# Reading a nanobody interface with a Clostridium helix-turn-helix protein

The target, a helix-turn-helix protein or domain from Clostridium: MKSEPIKLRRLRAGFIDREEVANLLGISDLYLGKLERGDKKTSPKLIVRMAKLYRCTTDEIFKDFNITG

The starting nanobody: QVQLVESGGGSVQAGGSLRLSCAASGSTSSLNRYGWFRQAPGKEREGVAALRSGNGKAYYANSVKGRFTVSLDNAKNTVYLQMNSLKPEDTALYYCAAYRILIDSDGNVTVLDYWGQGTQVTVSA

Computed backbone of the complex, before any changes:
């Protein structure tokens, strides 16, 4: 299985269905899928929303998206 | 302000069934999502099933689809996990979780989650 750290973080937070999370984040399910696979870049606002939804830090979400300083 | 108490765990032979219960008490009116998690020895805790209370839609991990069913009795504020066709790999400590997920008009997300103490399920070959 290919490493998808954002997908893994969603699953660990208990959000088994991607479409549920996409709805909560206010984005399409397809777009979230692209973000999880690494096919699209995320935005700072979405990183903050993900951190709150998944109950983690924004630094952890940044790392999941392979965003480094 | 929310307390969750799981019950229904125990030992069963492979192929058997168990029904877990999770009774919620306290300030339960704003809870809008429930989940079941499990953690086997030496493994990370994983989500097993989830239920959105508003539309009754249920979600399942692939490893349990067709065997487990999550349901909610709104009158009793009790979430159930019916586990059929149990396998030794289902052996774990099972946790109930309840959520208050708020999204404001600006899209800001607030999550409060509440957890039970867990109930042991042991499935012998």
């Amino acid at each position: 299985m290919k490493s998808e750290p954002i997908k893994l973080r969603r699953l660990r937070a208990g959000f088994i269905d991607r479409e549920e999370v996409a709805n909560l984040l206010g984005i399409s399910d397809l777009y979230l899928g692209k973000l999880e696979r690494g096919d699209k870049k995320t935005s700072p606002k979405l990183i903050v929303r993900m951190a709150k939804l998944y109950r983690c830090t924004t630094d952890e979400i940044f790392k999941d998206f392979n965003i480094t300083g | 302000q929310v307390q969750l108490v799981e019950s229904g765990g125990g030992s069963v032979q492979a192929g058997g069934s168990l029904r877990l219960s999770c009774a919620a008490s306290g300030s339960t009116s704003s809870l809008n999502r429930y989940g079941w998690f499990r953690q086997a020895p030496g493994k990370e805790r994983e989500g097993v099933a989830a239920l959105r209370s508003g539309n009754g839609k249920a979600y399942y991990a692939n490893s349990v689809k067709g065997r487990f069913t999550v349901s909610l009795d709104n009158a009793k504020n009790t979430v159930y996990l019916q586990m059929n066709s149990l396998k030794p790999e289902d052996t774990a400590l099972y946790y109930c979780a309840a959520y208050r997920i708020l999204i404001d008009s600006d899209g800001n997300v607030t999550v409060l989650d509440y957890w039970g103490q867990g109930t042991q399920v042991t499935v012998s070959a």

The site on the target combines a loop around Gly14, Phe15 and Asp17 with helices bearing Glu20, Leu24, Arg49, Lys52 and Leu53, flanked by Arg12 and Arg55. The nanobody's CDR1 and CDR2 meet the loop and Glu20, while CDR3 reaches across the leucines. Numbering is sequential along each chain, rather than following an antibody scheme.

Every structure and binding effect here is computed, not measured. Each variant is built on the best design so far and compared with it.

## 1. Positions 59 and 101

Q: With phenylalanine in place of both Tyr59 and Ile101, is the predicted effect on affinity enhancing, neutral or detrimental?

A: Detrimental. Originally, Tyr59 rests against the target's Asp17 and Glu20, and Ile101 against its Phe15 and Leu24. The variant has no reliable pose, so we can't tell which substitution is responsible. The starting design stays.

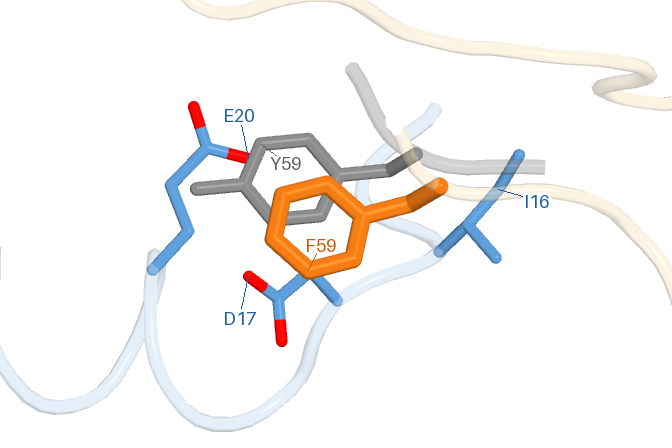
Phenylalanine in place of Tyr59 near the target's Ile16, Asp17 and Glu20, with the old side chain gray, the new one orange and target residues blue. Throughout, dashed lines are the polar contacts of just the one model drawn; the discussion ignores those that don't recur across predictions.

## 2. Position 101

Q: Weaker or stronger in the prediction: the binder with threonine in place of Ile101?

A: Much weaker. Threonine keeps isoleucine's branching but is smaller and polar, probably a poor match for the target's greasy Phe15 and Leu24. No convincing complex emerges, and Ile101 stays.

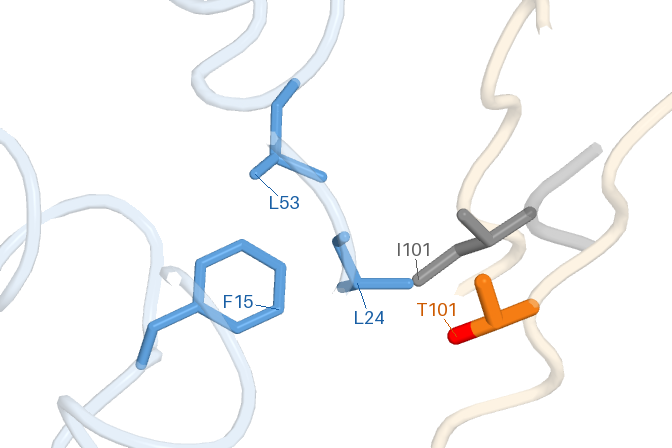
Threonine in place of Ile101, with the target's Phe15, Leu24 and Leu53.

## 3. Positions 103 and 113

Q: Is leucine in place of Ile103, with asparagine in place of Asp113, a predicted upgrade?

A: No, a large downgrade. Ile103 touches the target's Leu24, and Asp113 forms a salt bridge with its Arg55. The substitutions reshape one side chain and neutralize the other, leaving the pose uncertain. Either could be at fault, and neither is kept.

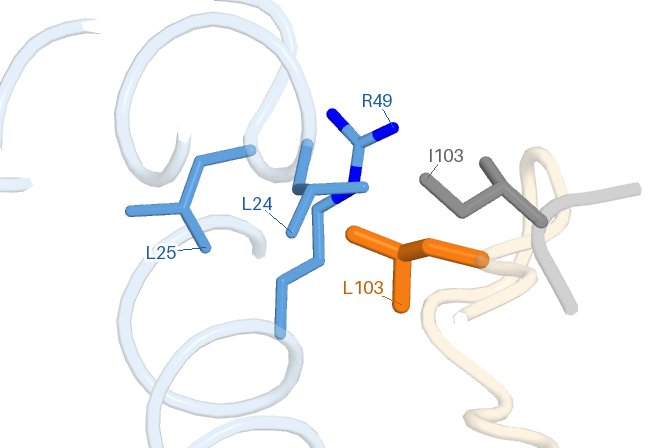
Leucine in place of Ile103, with the target's Leu24, Leu25 and Arg49.

## 4. Position 109

Q: True or false: isoleucine in place of Val109 changes predicted binding very little.

A: False; it improves greatly. Both side chains sit against the target's Arg49, Lys52 and Leu53. Isoleucine's extra carbon plausibly fills more of the space between the leucine and the hydrocarbon stems of the charged residues. This becomes the best design so far.

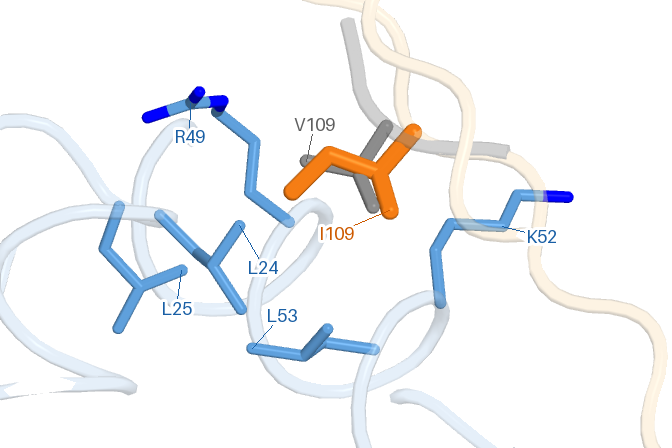
Isoleucine in place of Val109, among the target's Leu24, Leu25, Arg49, Lys52 and Leu53.

## 5. Position 99

Q: Is modelled binding preserved with serine in place of Tyr99?

A: No, it's sharply reduced. In the best design so far, Tyr99 only grazes the target's Ala13, Gly14 and Arg55; serine grazes just Arg55. The binder's Phe37 gains contact with Ala13, while its Tyr59 leaves Glu20. These small shifts hardly explain the drop, though the ring may support the binder's shape. Tyr99 stays.

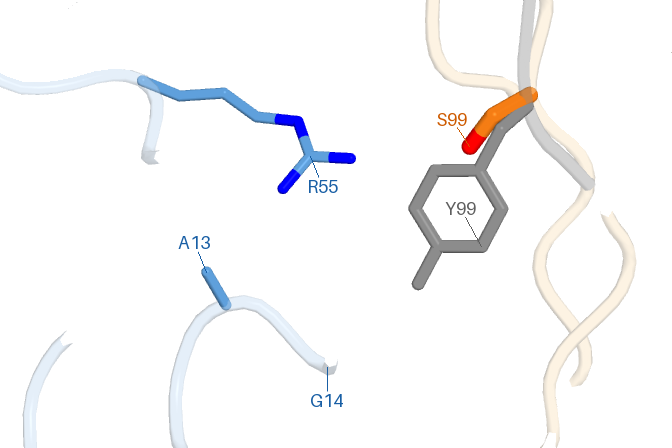
Serine in place of Tyr99, with the target's Ala13, Gly14 and Arg55.

## 6. Positions 33 and 50

Q: True or false: serine in place of Arg33, with proline in place of Ala50, would boost predicted affinity.

A: False; it falls steeply. Arg33 hydrogen-bonds to the target's Gly14 backbone, leans on Phe15 and Glu20, and pairs with Glu20's charge. Serine is too short and uncharged to do all that. Meanwhile, proline constrains the backbone where Ala50 skims the target's Ile16. With no dependable pose, the blame is unresolved, and both are dropped.

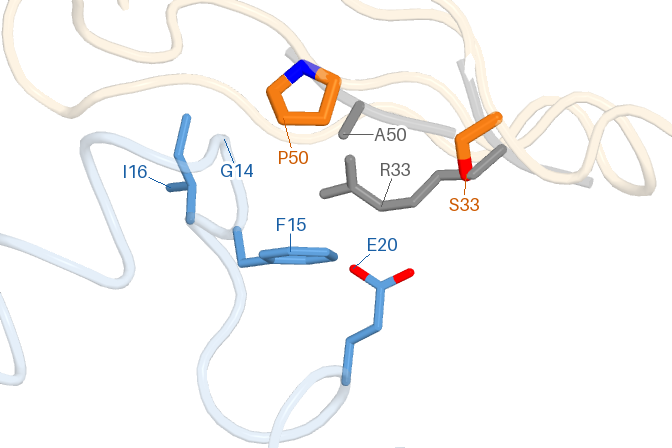
Serine in place of Arg33 and proline in place of Ala50, with the target's Gly14, Phe15, Ile16 and Glu20.

## 7. Position 59

Q: How would you classify the computed effect of phenylalanine in place of Tyr59 alone: enhancing, neutral or detrimental?

A: Neutral. Either ring lies against the target's Asp17 and Glu20, so the hydroxyl seems dispensable. That points to Phe101 as the likelier problem in variant 1, although that design lacked Ile109. Tyr59 is retained.

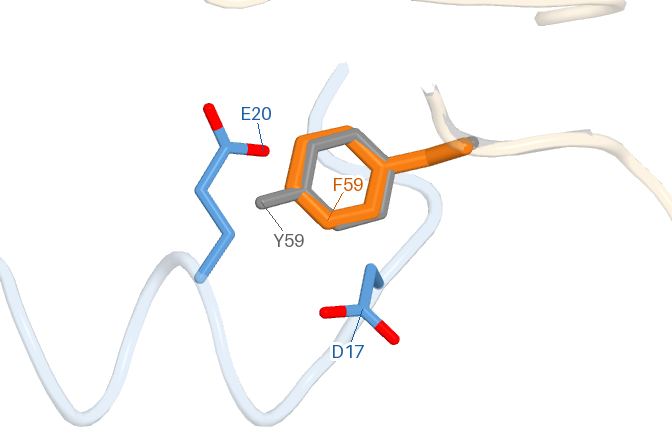
Phenylalanine in place of Tyr59, beside the target's Asp17 and Glu20.

## 8. Position 103

Q: Does methionine in place of Ile103 make the predicted binding weaker or stronger?

A: Much weaker. Methionine still touches the target's Leu24, so the contacts offer no explanation. Perhaps isoleucine, which branches close to the backbone, steadies CDR3 in a way flexible methionine cannot. Ile103 stays.

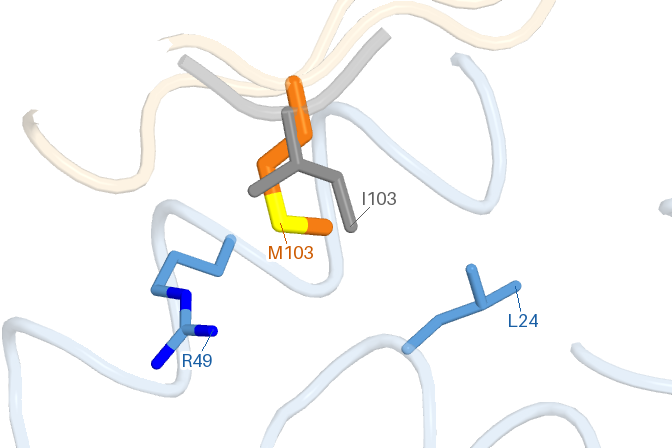
Methionine in place of Ile103, with the target's Leu24 and Arg49.

## 9. Positions 99 and 107

Q: Is methionine in place of Tyr99, with asparagine in place of Gly107, an upgrade in the prediction?

A: No, a downgrade. Met99 trades tyrosine's glancing contacts for packing against the target's Phe15, and Asn107 keeps glycine's backbone hydrogen bond to Arg49. The binder's Asp113 stops packing against Arg55, however. Losing either the ring or glycine's flexibility might be the cost, and neither substitution is carried forward.

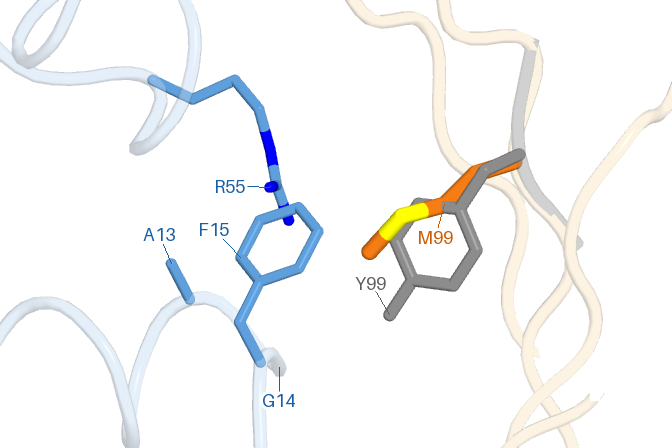
Methionine in place of Tyr99, with the target's Ala13, Gly14, Phe15 and Arg55.

## 10. Positions 52 and 112

Q: True or false: tyrosine in place of both Arg52 and Leu112 has little effect on computed binding.

A: False; it improves. The binder's Arg52 lies against the target's Glu20 and forms a salt bridge with it. Tyr52 still packs there, hydrogen-bonds instead, and also reaches Leu24. Some packing is lost, between the binder's Arg33 and Glu20 and between its Asp113 and Arg55.

Position 112 has no lasting target contact either way, so Tyr52 is the likelier contributor, but this variant doesn't isolate it. Both enter the best design so far.

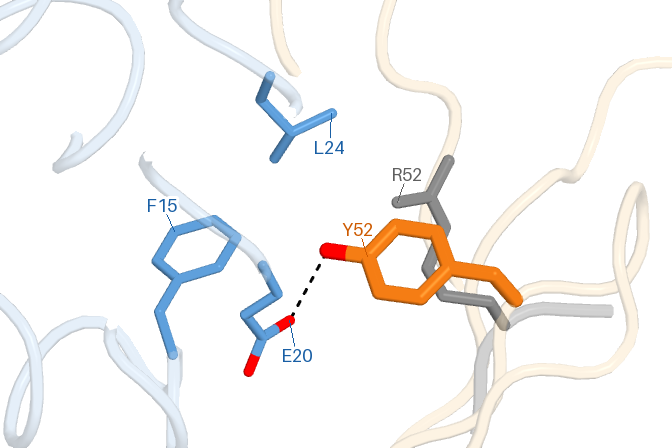
Tyrosine in place of Arg52, with the target's Phe15, Glu20 and Leu24.

## 11. Positions 52 and 103

Q: Is predicted binding preserved with lysine in place of Tyr52 and leucine in place of Ile103?

A: No, it's greatly reduced. The binder's Lys52 restores a salt bridge to the target's Glu20 but gives up Leu24, which Leu103 now only brushes. The binder's Tyr59 also shifts from Glu20 to Ile16. Both substitutions loosen contact with Leu24, a plausible shared cause, and neither is kept.

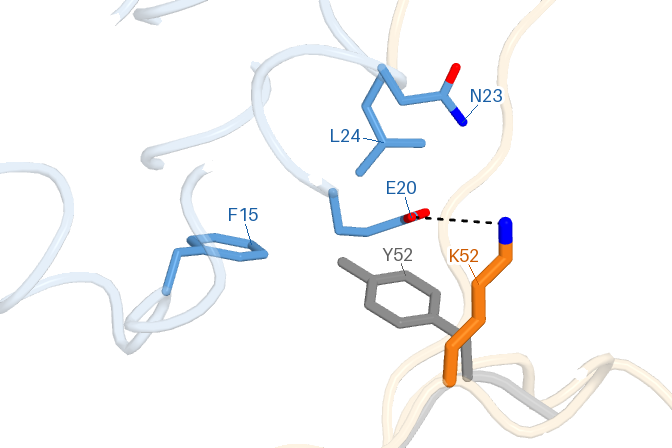
Lysine in place of Tyr52, with the target's Phe15, Glu20, Asn23 and Leu24.

## 12. Positions 109 and 111

Q: True or false: lysine in place of Ile109, with glycine in place of Val111, would raise modelled affinity.

A: False; it drops sharply. Ile109 and Val111 together cover the target's Leu53 and neighboring Arg49, Lys52 and Arg55. Lysine brings positive charge to an already positive patch, and glycine removes a side chain altogether. Either could explain why no trustworthy pose appears. Both are discarded.

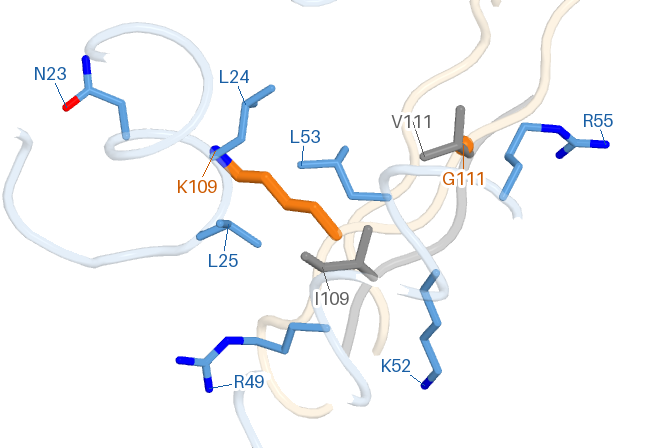
Lysine in place of Ile109 and glycine in place of Val111, with target residues including Arg49, Lys52, Leu53 and Arg55.

## 13. Positions 52 and 59

Q: Enhancing, neutral or detrimental to predicted affinity: methionine in place of Tyr52, with arginine in place of Tyr59?

A: Neutral. Met52 packs against the target's Asp17 and Glu20, losing tyrosine's hydrogen bond and Leu24 contact. Arg59 leaves Glu20 but forms a salt bridge with Asp17. Glu20 gains hydrogen bonds from the binder's Ser53 and packing from its Arg33. Gains and losses seem to cancel, and both tyrosines stay.

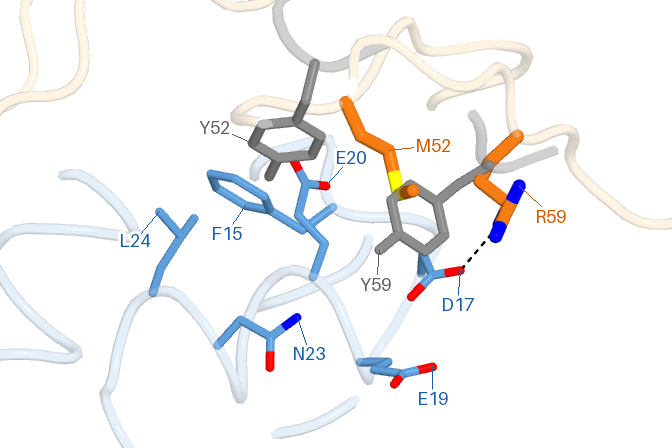
Methionine in place of Tyr52 and arginine in place of Tyr59, with target residues including Asp17, Glu20 and Leu24.

## 14. Positions 55 and 102

Q: Weaker or stronger, as computed: the binder with aspartate in place of Asn55 and valine in place of Leu102?

A: Stronger. Neither binder position touches the target consistently, before or after, so contacts don't explain the gain. An indirect effect on loop shape is possible. The pair joins the best design so far.

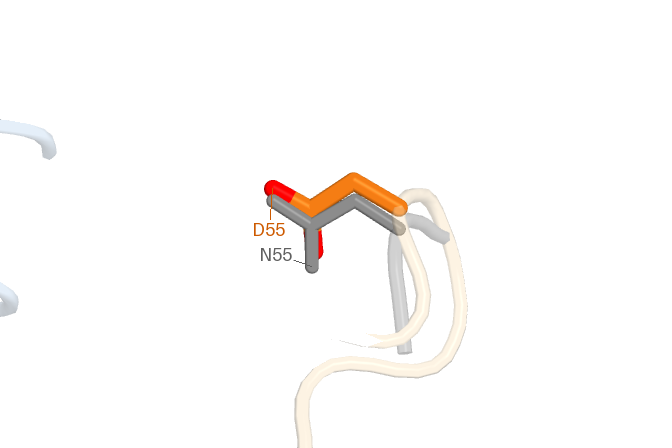
Aspartate in place of the binder's Asn55, with no target residue close enough to draw.

## 15. Position 52

Q: Is alanine in place of Tyr52 a predicted upgrade?

A: No, a downgrade. Alanine still touches the target's Glu20 but cannot hydrogen-bond to it or reach Leu24. The binder's Ser53 and Arg33 gain contacts with Glu20, while its Tyr59 loses Glu19 and Glu20. Unlike in variant 13, the rearrangement apparently fails to compensate. Tyr52 stays.

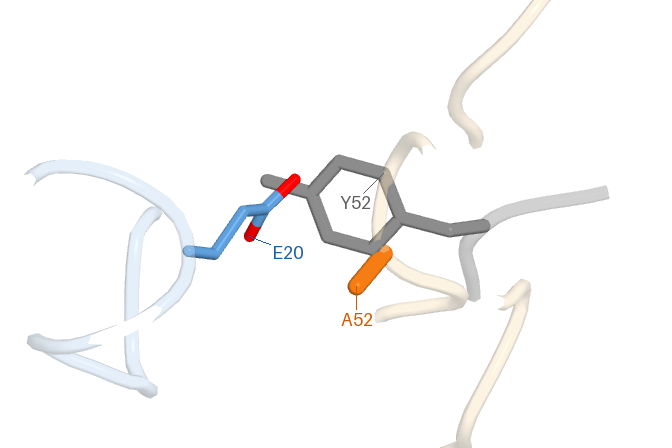
Alanine in place of Tyr52 beside the target's Glu20, with the old binder laid onto the new pose.

## 16. Position 103

Q: True or false: valine in place of Ile103 barely changes predicted binding.

A: True. Valine only brushes the target's Leu24 and Arg49, whereas methionine kept the Leu24 packing and fared far worse. This suggests that branching next to the backbone, which valine shares with isoleucine, matters more here than contact alone. Ile103 is retained.

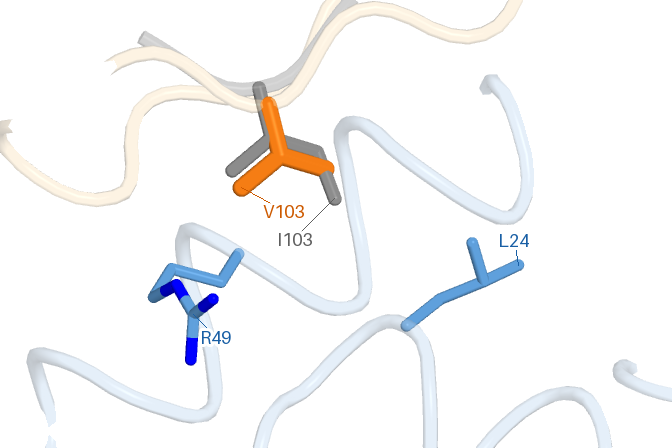
Valine in place of Ile103, with the target's Leu24 and Arg49.

## 17. Positions 101 and 109

Q: Is computed binding preserved with methionine in place of Ile101 and glutamine in place of Ile109?

A: No, it's much reduced. Met101 adds the target's Phe15 to its Leu24 contact, while Gln109 keeps Leu53 but trades Arg49 and Lys52 for Leu24. The target's Lys52 gains salt bridges with the binder's Asp104 and Asp106, plus packing from Asn108.

However, the binder's Tyr52 and Ile103 lose Leu24, and Tyr59 loses Glu19. The new charge pairs apparently cannot offset the disturbed packing. Neither substitution is kept.

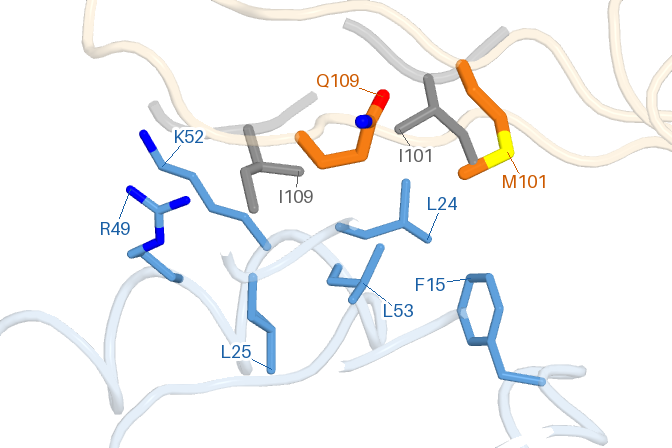
Methionine in place of Ile101 and glutamine in place of Ile109, with target residues including Phe15, Leu24, Lys52 and Leu53.

## 18. Position 50

Q: True or false: proline in place of Ala50, on its own, would boost predicted affinity.

A: False; it goes down a long way. Alanine skims the target's Ile16 and Glu20. Proline presses against Ile16, but the binder's Tyr52 loses Leu24 and its Tyr59 loses Glu19 and Glu20, suggesting that proline distorts CDR2. It could therefore account for variant 6, leaving Arg33's importance unsettled. Ala50 stays.

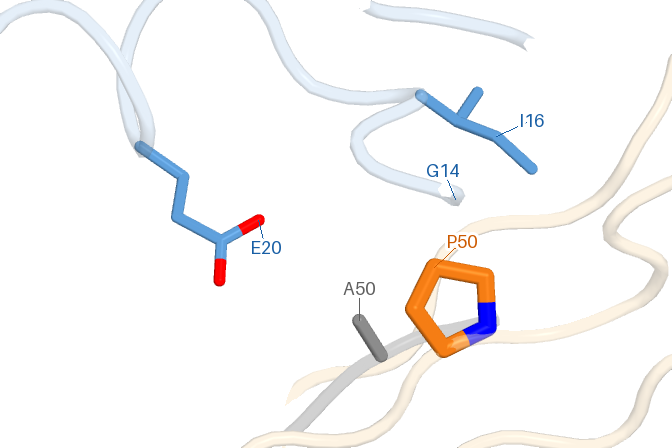
Proline in place of Ala50, with the target's Gly14, Ile16 and Glu20.

## The final design and what this target wants

The best design overall is variant 14: QVQLVESGGGSVQAGGSLRLSCAASGSTSSLNRYGWFRQAPGKEREGVAALYSGDGKAYYANSVKGRFTVSLDNAKNTVYLQMNSLKPEDTALYYCAAYRIVIDSDGNITVYDYWGQGTQVTVSA

It carries Tyr52, Asp55, Val102, Ile109 and Tyr112. Its modelled interface is confident, and it is predicted to bind far better than the starting nanobody.

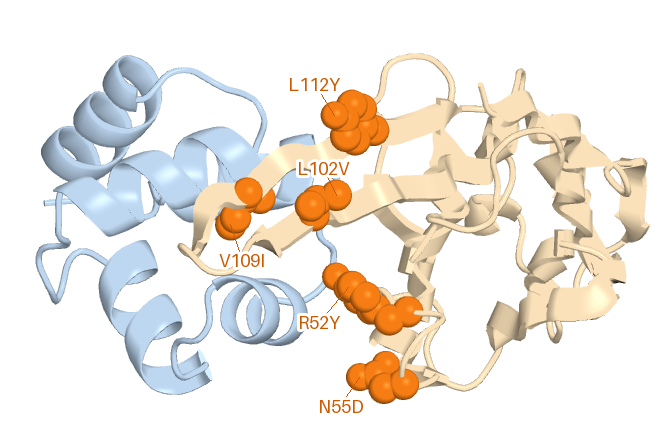
The final complex, with the target pale blue, the binder pale orange and side chains that differ from the start shown as orange spheres.

The predictions favor branched, nonpolar side chains in CDR3: isoleucine at 101 and isoleucine or valine at 103 by the target's Leu24, and isoleucine at 109 against its Arg49, Lys52 and Leu53. The binder's Val111, never changed alone, extends that patch.

In CDR2, they favor tyrosine at 52, spanning the target's Glu20 and Leu24, and either tyrosine or phenylalanine at 59, over Asp17 and Glu20. Methionine at 52 with arginine at 59 is a comparable alternative.

The binder's Arg33, Glu44 and Asp113 form modelled salt bridges with the target's Glu20, Arg12 and Arg55, respectively, and its Gly107 backbone hydrogen-bonds to Arg49. No variant isolates these, so keeping them is the cautious choice.

The predictions argue against proline at 50, serine at 99, threonine at 101 and methionine at 103. Leucine at 103 and polar residues at 109 are also suspect, though tested only alongside other substitutions. New salt bridges at the expense of packing around the target's Leu24 bring no predicted gain.